# Fitting an antibody to the helix and strands of a DUF4440 protein

This site on a bacterial DUF4440 domain-containing protein mixes charged side chains and exposed backbone with small hydrophobic patches. A binder must cover the patches while replacing the hydrogen bonds that polar groups lose when water is displaced. The binder here was an antibody Fv. All structures and binding outcomes below came from prediction, not measurement.

Target: MSSKEEILSILEAFASTERMGSFFLDNATADFLFIRPSGNPLDAKGFENMWSSGDLVLESAEITKVHKFELLGSNAAICVFTLGSKFTYKGTQNDDLPTVTSIFKKIDEKWKVAWMQRSSGQSDMTLWNE

Starting Fv: VH: QVQLQESGPGLVKPSETLSLTCTVSGFTSSYNRDHWVRQAPGKGLEWLGVIYSNGIDGYNTPFTSRLTISVDTSKNQFSLKLSSVTAADTAVYYCARVGPFFDIHWGQGTLVTVSS VL: EIVLTQSPDFQSVTPKEKVTITCRASQSVYKKLHWYQQKPDQSPKLLIKHATTLESGIPSRFSGSGSGTDFTLTINSLEAEDAATYYCQQSGILSWTFGQGTKLEIK

Predicted structure:
Amino acid sequence: MSSKEEILSILEAFASTERMGSFFLDNATADFLFIRPSGNPLDAKGFENMWSSGDLVLESAEITKVHKFELLGSNAAICVFTLGSKFTYKGTQNDDLPTVTSIFKKIDEKWKVAWMQRSSGQSDMTLWNE
Amino acid sequence: QVQLQESGPGLVKPSETLSLTCTVSGFTSSYNRDHWVRQAPGKGLEWLGVIYSNGIDGYNTPFTSRLTISVDTSKNQFSLKLSSVTAADTAVYYCARVGPFFDIHWGQGTLVTVSS
Amino acid sequence: EIVLTQSPDFQSVTPKEKVTITCRASQSVYKKLHWYQQKPDQSPKLLIKHATTLESGIPSRFSGSGSGTDFTLTINSLEAEDAATYYCQQSGILSWTFGQGTKLEIK
């Protein structure tokens, strides 16, 4: 399995209804940051806490488009992708198509997420012609 | 209504290249994945490969040396070329487009026969 | 590579009976598993997406369950029109896999 296939498999596991909230506890570097559209950072535990409020219910998640994948030498990579998600927030159903930047590091022969930054999403797919 | 239609020769000689085009009509988003799937007579469905609108692709392992999938976004088309065909490549070939949230549309399929 | 194994390969069933078809994945596919019905000379028709979501226009007698590696398609009261071959499919980012198929016939 190539590094690209391994890294995309990590992202596919992230993009799941069962794993997203707790994903970074097991799969991220110790100094991992998630940057929210507001600019406010979360570490892996902070990201998990954001999900525990009960206000957000993820119905589905999938990677709908890979904009960029690039190995940065043998031990780092960048992947830019669109995460399609359907979720309910405080009783209101939403569809969202944010573009996400992720950086990976290879540590002890294992790929881990070192950085993830979510741009603002757009729910009206007709406006996603960029 | 989104519609997909496969087109291309129905008969291909052994050792030559099988070439098909899928034409998509109707509205679709820019977040599509385009797939080719085939089905040999009396057999199950076999995935061949995928292409995104930006040219990123993936192929089923047995086909990586013989298969090329391409996309022409200006014509809303995607294509398949399978080189060095044999009788084992005789099948109905389907195109499929998957939009966000697994919004999938299939073509009707086209039979391609590999015969002398 | 993810392998999907369906069971049974073939079943002859009486109308109005409950039919259960299973699909087992060689590794977790989470909920990214879909079920299709295919009749002779037709393209596959999506029944269930993401393991459990009934596709619009599909009769409510069809349902799906499971996650991870073990999945089930259920037809709660079989009708004559349900005679077909059924496939499970996983949808990875760069690869798909289909199960080998389950053929249902009506007695």

Numbering is sequential along each chain. Each variant was built on the best design so far, called the parent.

## The helix end and the neighboring strands

Versus the parent, heavy-chain p.Pro100Tyr + light-chain p.Lys32Leu was predicted to bind far worse. The proline had rested against target Met125, and the lysine had hydrogen-bonded to the backbone of target Ala15. Leucine cannot make that bond, and tyrosine needs more room than proline, but no reliable pose emerged to show which mattered.

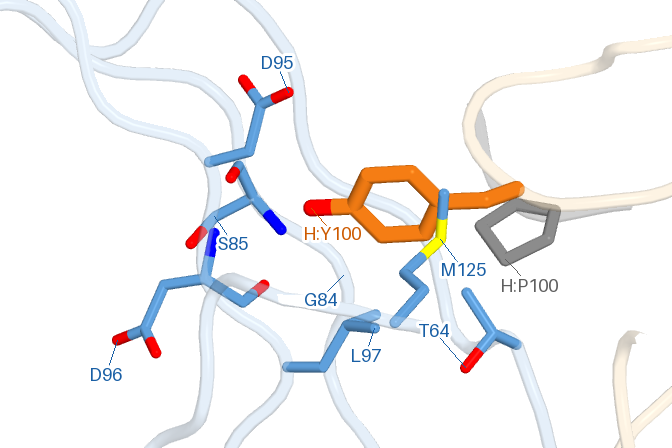
Heavy-chain p.Pro100Tyr overlaid on the parent's pose near target Thr64 and Met125, with the old side chain gray, the new one orange and target residues blue. Each close-up shows one of several predicted models, with close polar atoms joined by dashes; the text follows the consensus of the predictions, so the two can differ.

Heavy-chain p.Phe27Leu + p.Ile56Thr + light-chain p.Tyr30Arg + p.Ile93Gln left the Fv a much weaker predicted binder. Heavy-chain Phe27 had made no steady contact, but Ile56 had covered target Val66. Light-chain Tyr30 had lain against target Ala13 and Ser16, and Ile93 against target Leu8, Glu12 and Ile63. The variant's placement was uncertain, though polar replacements plausibly suited these partly hydrophobic surfaces poorly.

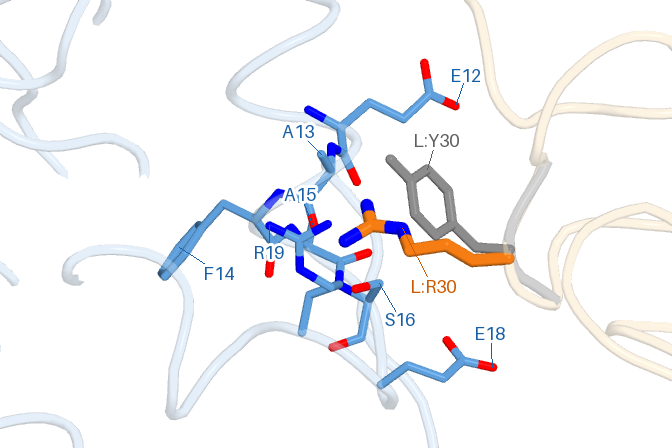
Light-chain p.Tyr30Arg overlaid on the parent's pose near target Ala13, Ser16 and Arg19.

Following heavy-chain p.Tyr31Asp + p.Arg33Met + light-chain p.Lys32Arg + p.Ser91His, the target was expected to be bound far worse than by the parent. Heavy-chain Tyr31 had packed against target Lys65, Thr82 and Trp128, and Arg33 had bonded to the backbone of target Ile63. Light-chain Ser91 had only grazed target Glu12. Losing the ring and the arginine's hydrogen-bond donors may have hurt, but the new contacts were unresolved.

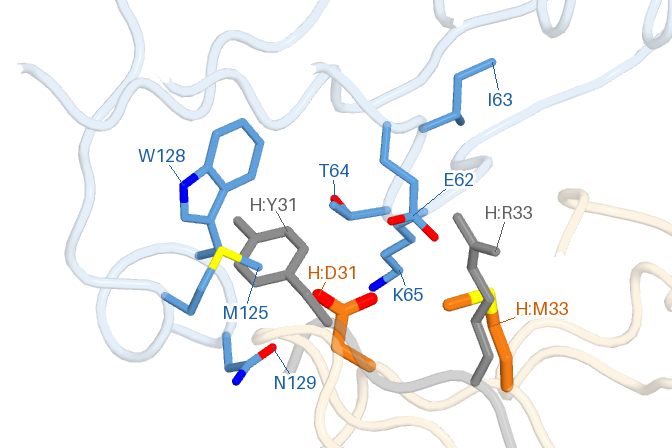
Heavy-chain p.Tyr31Asp + p.Arg33Met near target Ile63, Lys65 and Trp128.

With heavy-chain p.Phe27Pro + light-chain p.Tyr30Arg + p.Lys32Arg + p.Ile93Asp, the modelled hold on the target loosened sharply, leaving no dependable pose. One possible cause was the aspartate, which would put a negative charge beside target Glu12 where isoleucine had supplied hydrophobic packing.

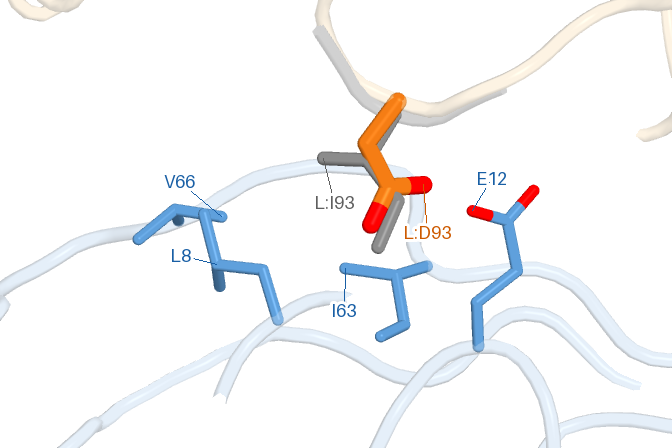
Light-chain p.Ile93Asp overlaid on the parent's pose near target Leu8, Glu12 and Ile63.

## The strand face under CDR-H3

The heavy-chain p.Tyr31His + p.Arg33Val + p.Phe101Gln + light-chain p.Lys32Met variant showed far poorer predicted binding and could not be placed with confidence. Heavy-chain Phe101 had spread across target Gly84, Ser85, Lys86, Asp95 and Leu97. Glycine leaves room on a strand for a flat ring, which glutamine would probably replace poorly. The side chains that had bonded to the backbone of target Ile63 and Ala15 were also gone.

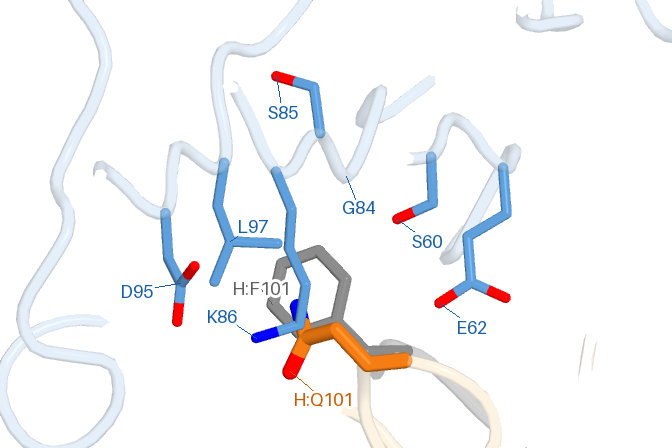
Heavy-chain p.Phe101Gln overlaid on the parent's pose near target Gly84, Lys86 and Leu97.

Versus the parent, heavy-chain p.Phe101Tyr + p.Phe102Tyr was predicted to bind better, and it became the new parent. Heavy-chain Tyr101 kept the ring's packing and gained a hydrogen bond to the backbone of target Asp96, while losing its own backbone bond to target Glu62. Heavy-chain Tyr102 settled against that glutamate, which phenylalanine had only brushed. Elsewhere, heavy-chain Tyr31 and Tyr52 gained contact with target Thr64, and Arg33 lost its bond to target Ile63. Adding hydroxyls while keeping the rings apparently suited this polar surface, though neither substitution was tested alone.

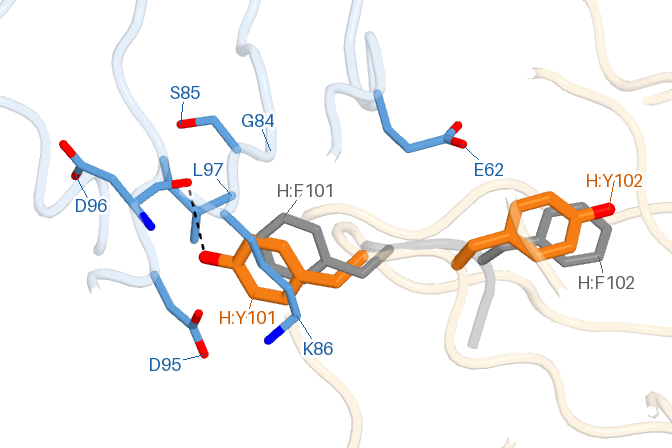
Heavy-chain p.Phe101Tyr + p.Phe102Tyr near target Glu62, Lys86 and Asp96.

## The rim and the central strand

Heavy-chain p.Ile56Leu + light-chain p.Lys32Arg + p.Gly92Ala + p.Leu94Tyr made the Fv a much weaker predicted binder, with no trustworthy pose. In the parent, light-chain Lys32 had formed a salt bridge with target Glu12, Gly92 had skimmed the same residue, and Leu94 had met target Leu8. Added bulk may have crowded the helix, but the contacts did not establish a cause.

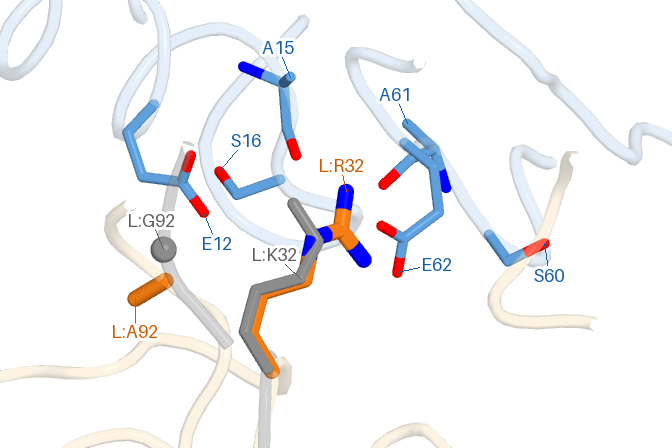
Light-chain p.Lys32Arg + p.Gly92Ala overlaid on the parent's pose near target Glu12, Ala15 and Ala61.

Following heavy-chain p.Asn54Arg + p.Tyr101Gln + light-chain p.Lys31Tyr + p.His50Asn, the target was expected to be bound far less well. The pose shifted. Heavy-chain Arg54 lacked asparagine's bond to the backbone of target Val66, and Gln101 gave up the ring's packing, making only a backbone bond to target Glu62. Light-chain Asn50 lost histidine's contacts with target Ser60 and Glu62. New packing between light-chain Tyr31 and target Glu18 evidently did not compensate.

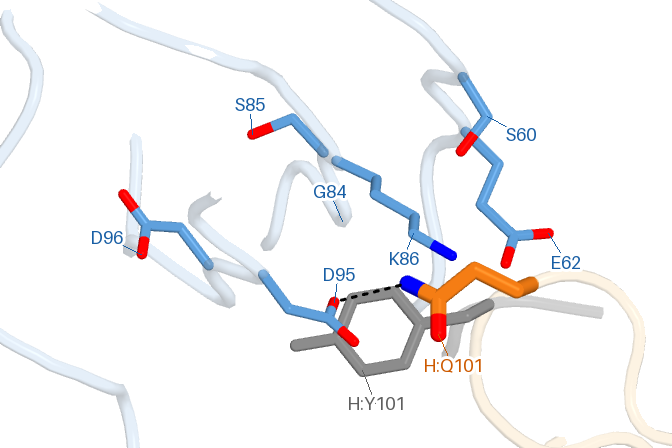
Heavy-chain p.Tyr101Gln near target Glu62, Lys86 and Asp96.

With heavy-chain p.Tyr31Ala + p.Arg33Gly + p.Tyr102Glu + light-chain p.Lys32Ser, the computed hold loosened greatly. The parent had paired heavy-chain Arg33 with target Glu62, and light-chain Lys32 with target Glu12. Although the new geometry was unclear, removing both salt bridges, trimming the ring over target Thr64 and adding an acid near target Glu62 were all plausible costs.

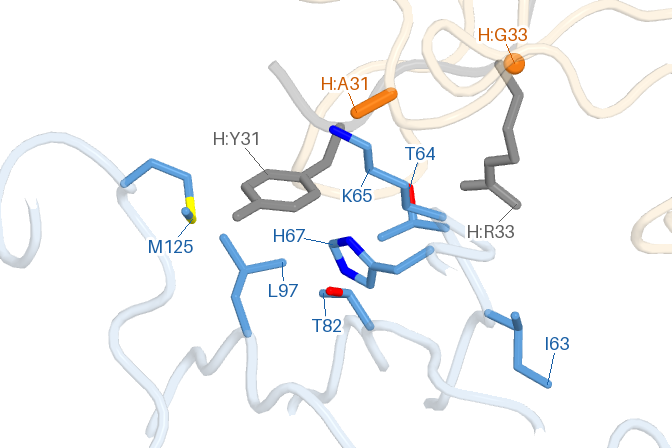
Heavy-chain p.Tyr31Ala + p.Arg33Gly overlaid on the parent's pose near target Thr64, Lys65 and Thr82.

The heavy-chain p.Tyr52Leu + p.Tyr102Phe + p.Asp103Phe + light-chain p.Gly92Ser variant showed much poorer predicted binding and no settled pose. Heavy-chain Tyr52 had covered target Thr64 and Lys65, and Tyr102 had leaned on target Glu62. Heavy-chain Asp103 had no consistent target contact but might have supported its own loop. The cause remained open.

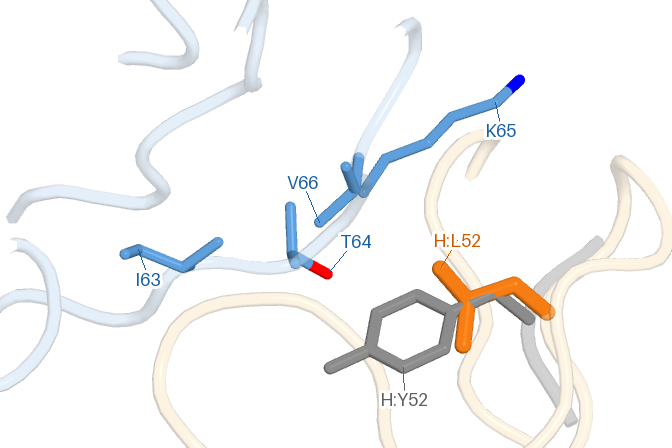
Heavy-chain p.Tyr52Leu overlaid on the parent's pose near target Thr64 and Lys65.

Versus the parent, heavy-chain p.Arg33Tyr + p.Ile56Phe + p.Tyr101Lys + light-chain p.Ile93His was predicted to bind far worse. No convincing complex emerged. Lysine might have complemented target Asp95 and Asp96, but it replaced a well-packed ring. The variant also removed the arginine paired with target Glu62 and the isoleucines covering target Val66 and Ile63.

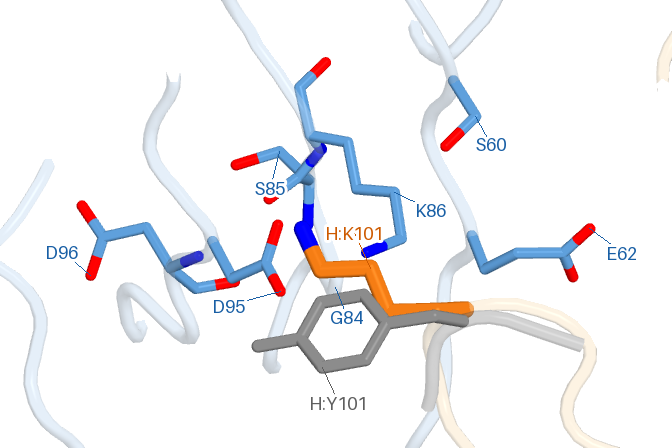
Heavy-chain p.Tyr101Lys overlaid on the parent's pose near target Lys86, Asp95 and Asp96.

Heavy-chain p.Tyr52Glu + p.Tyr101Asp left the Fv a far weaker predicted binder, of uncertain orientation. Both rings had packed against the target's strands. Any attraction between the glutamate and target Lys65 was probably outweighed by lost packing, or by repulsion between the aspartate and target Asp95 and Asp96.

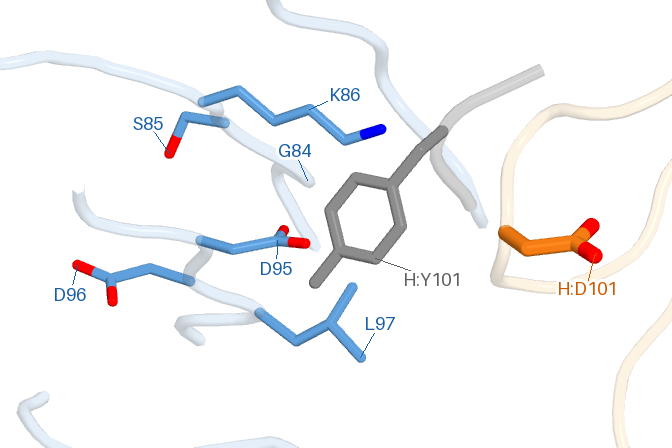
Heavy-chain p.Tyr101Asp near target Gly84, Asp95 and Asp96.

## Around target Lys65 and Glu12

Following heavy-chain p.Tyr52Met + p.Ser53Asp + light-chain p.Lys32Arg + p.Gly92Ser, the target was expected to be bound better, and this variant became the parent. Heavy-chain Met52 lay against target Lys65 and Val66, while Asp53 formed a salt bridge with that lysine, which serine had scarcely reached. Light-chain Arg32 kept the salt bridge to target Glu12 and bonded to its backbone instead of those of target Ala15 and Ala61. Light-chain Ser92 added a hydrogen bond to target Glu12. Either chain's pair could have explained the gain.

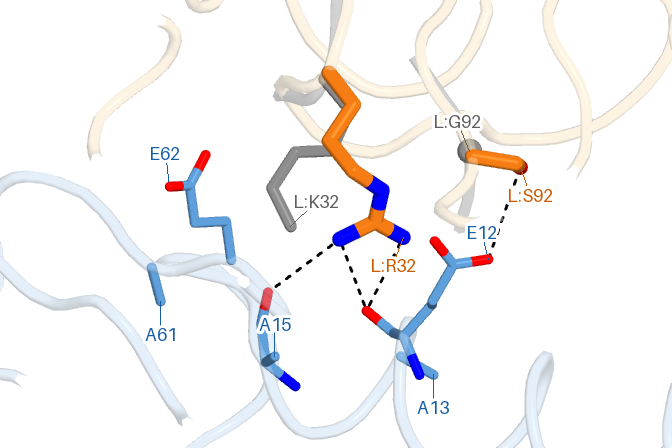
Light-chain p.Lys32Arg + p.Gly92Ser near target Glu12, Ala15 and Ala61.

With light-chain p.Arg32Lys + p.Ser92Gly, the modelled hold was about unchanged, and the parent was kept. Lysine returned to the backbone of target Ala15 and Ala61, and the pair's bonds to target Glu12 disappeared. Because this reversal made so little difference, the preceding gain probably came from heavy-chain Met52 and Asp53, whose separate shares remained unknown.

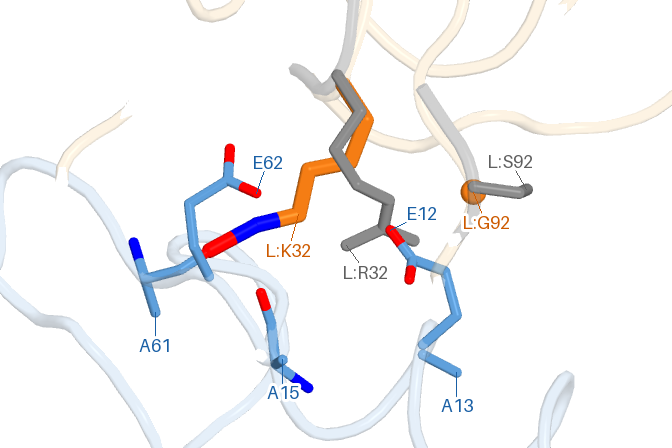
Light-chain p.Arg32Lys + p.Ser92Gly near target Glu12, Ala15 and Ala61.

## The whole interface

The best design carried heavy-chain p.Tyr52Met + p.Ser53Asp + p.Phe101Tyr + p.Phe102Tyr + light-chain p.Lys32Arg + p.Gly92Ser. It had a confidently modelled interface and was predicted to bind far better than the starting Fv.

Final Fv: VH: QVQLQESGPGLVKPSETLSLTCTVSGFTSSYNRDHWVRQAPGKGLEWLGVIMDNGIDGYNTPFTSRLTISVDTSKNQFSLKLSSVTAADTAVYYCARVGPYYDIHWGQGTLVTVSS VL: EIVLTQSPDFQSVTPKEKVTITCRASQSVYKRLHWYQQKPDQSPKLLIKHATTLESGIPSRFSGSGSGTDFTLTINSLEAEDAATYYCQQSSILSWTFGQGTKLEIK

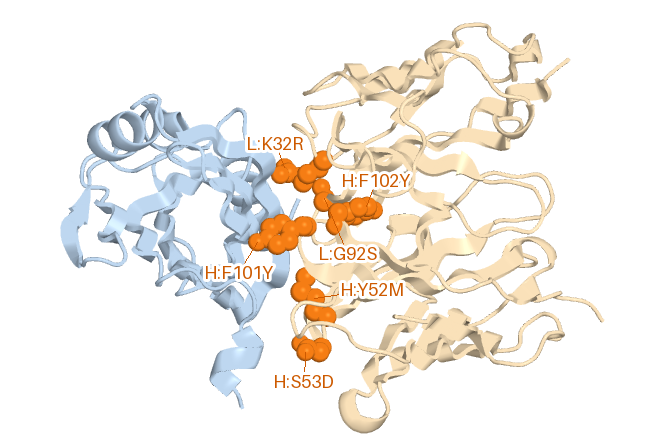
The final complex, with the target pale blue, the binder pale orange and side chains that differ from the start as orange spheres.

On the heavy chain, the predictions favored tyrosines at 101 and 102, with the first lying across target Gly84 to Lys86 and bonding to exposed backbone. They also favored Met52 together with an acidic Asp53 beside target Lys65. The best design retained aromatic Tyr31, hydrophobic Ile56, compact Pro100, and Arg33 and Asn54 as partners for the backbone of target Ile63, Thr64 and Val66.

On the light chain, the favored designs kept aromatic Tyr30 at the helix end and aliphatic Ile93 and Leu94 over target Ile63 and Leu8. Position 32 stayed positive, and Lys32 with Gly92 served about as well as Arg32 with Ser92, so extra hydrogen bonds did not guarantee stronger predicted binding.

The predictions argued against trading interface rings for small or charged side chains, putting polar groups on the hydrophobic patches, and removing partners for the target's backbone and acids. Because the substitutions came in groups, these cautions apply more firmly to the combinations than to any single residue.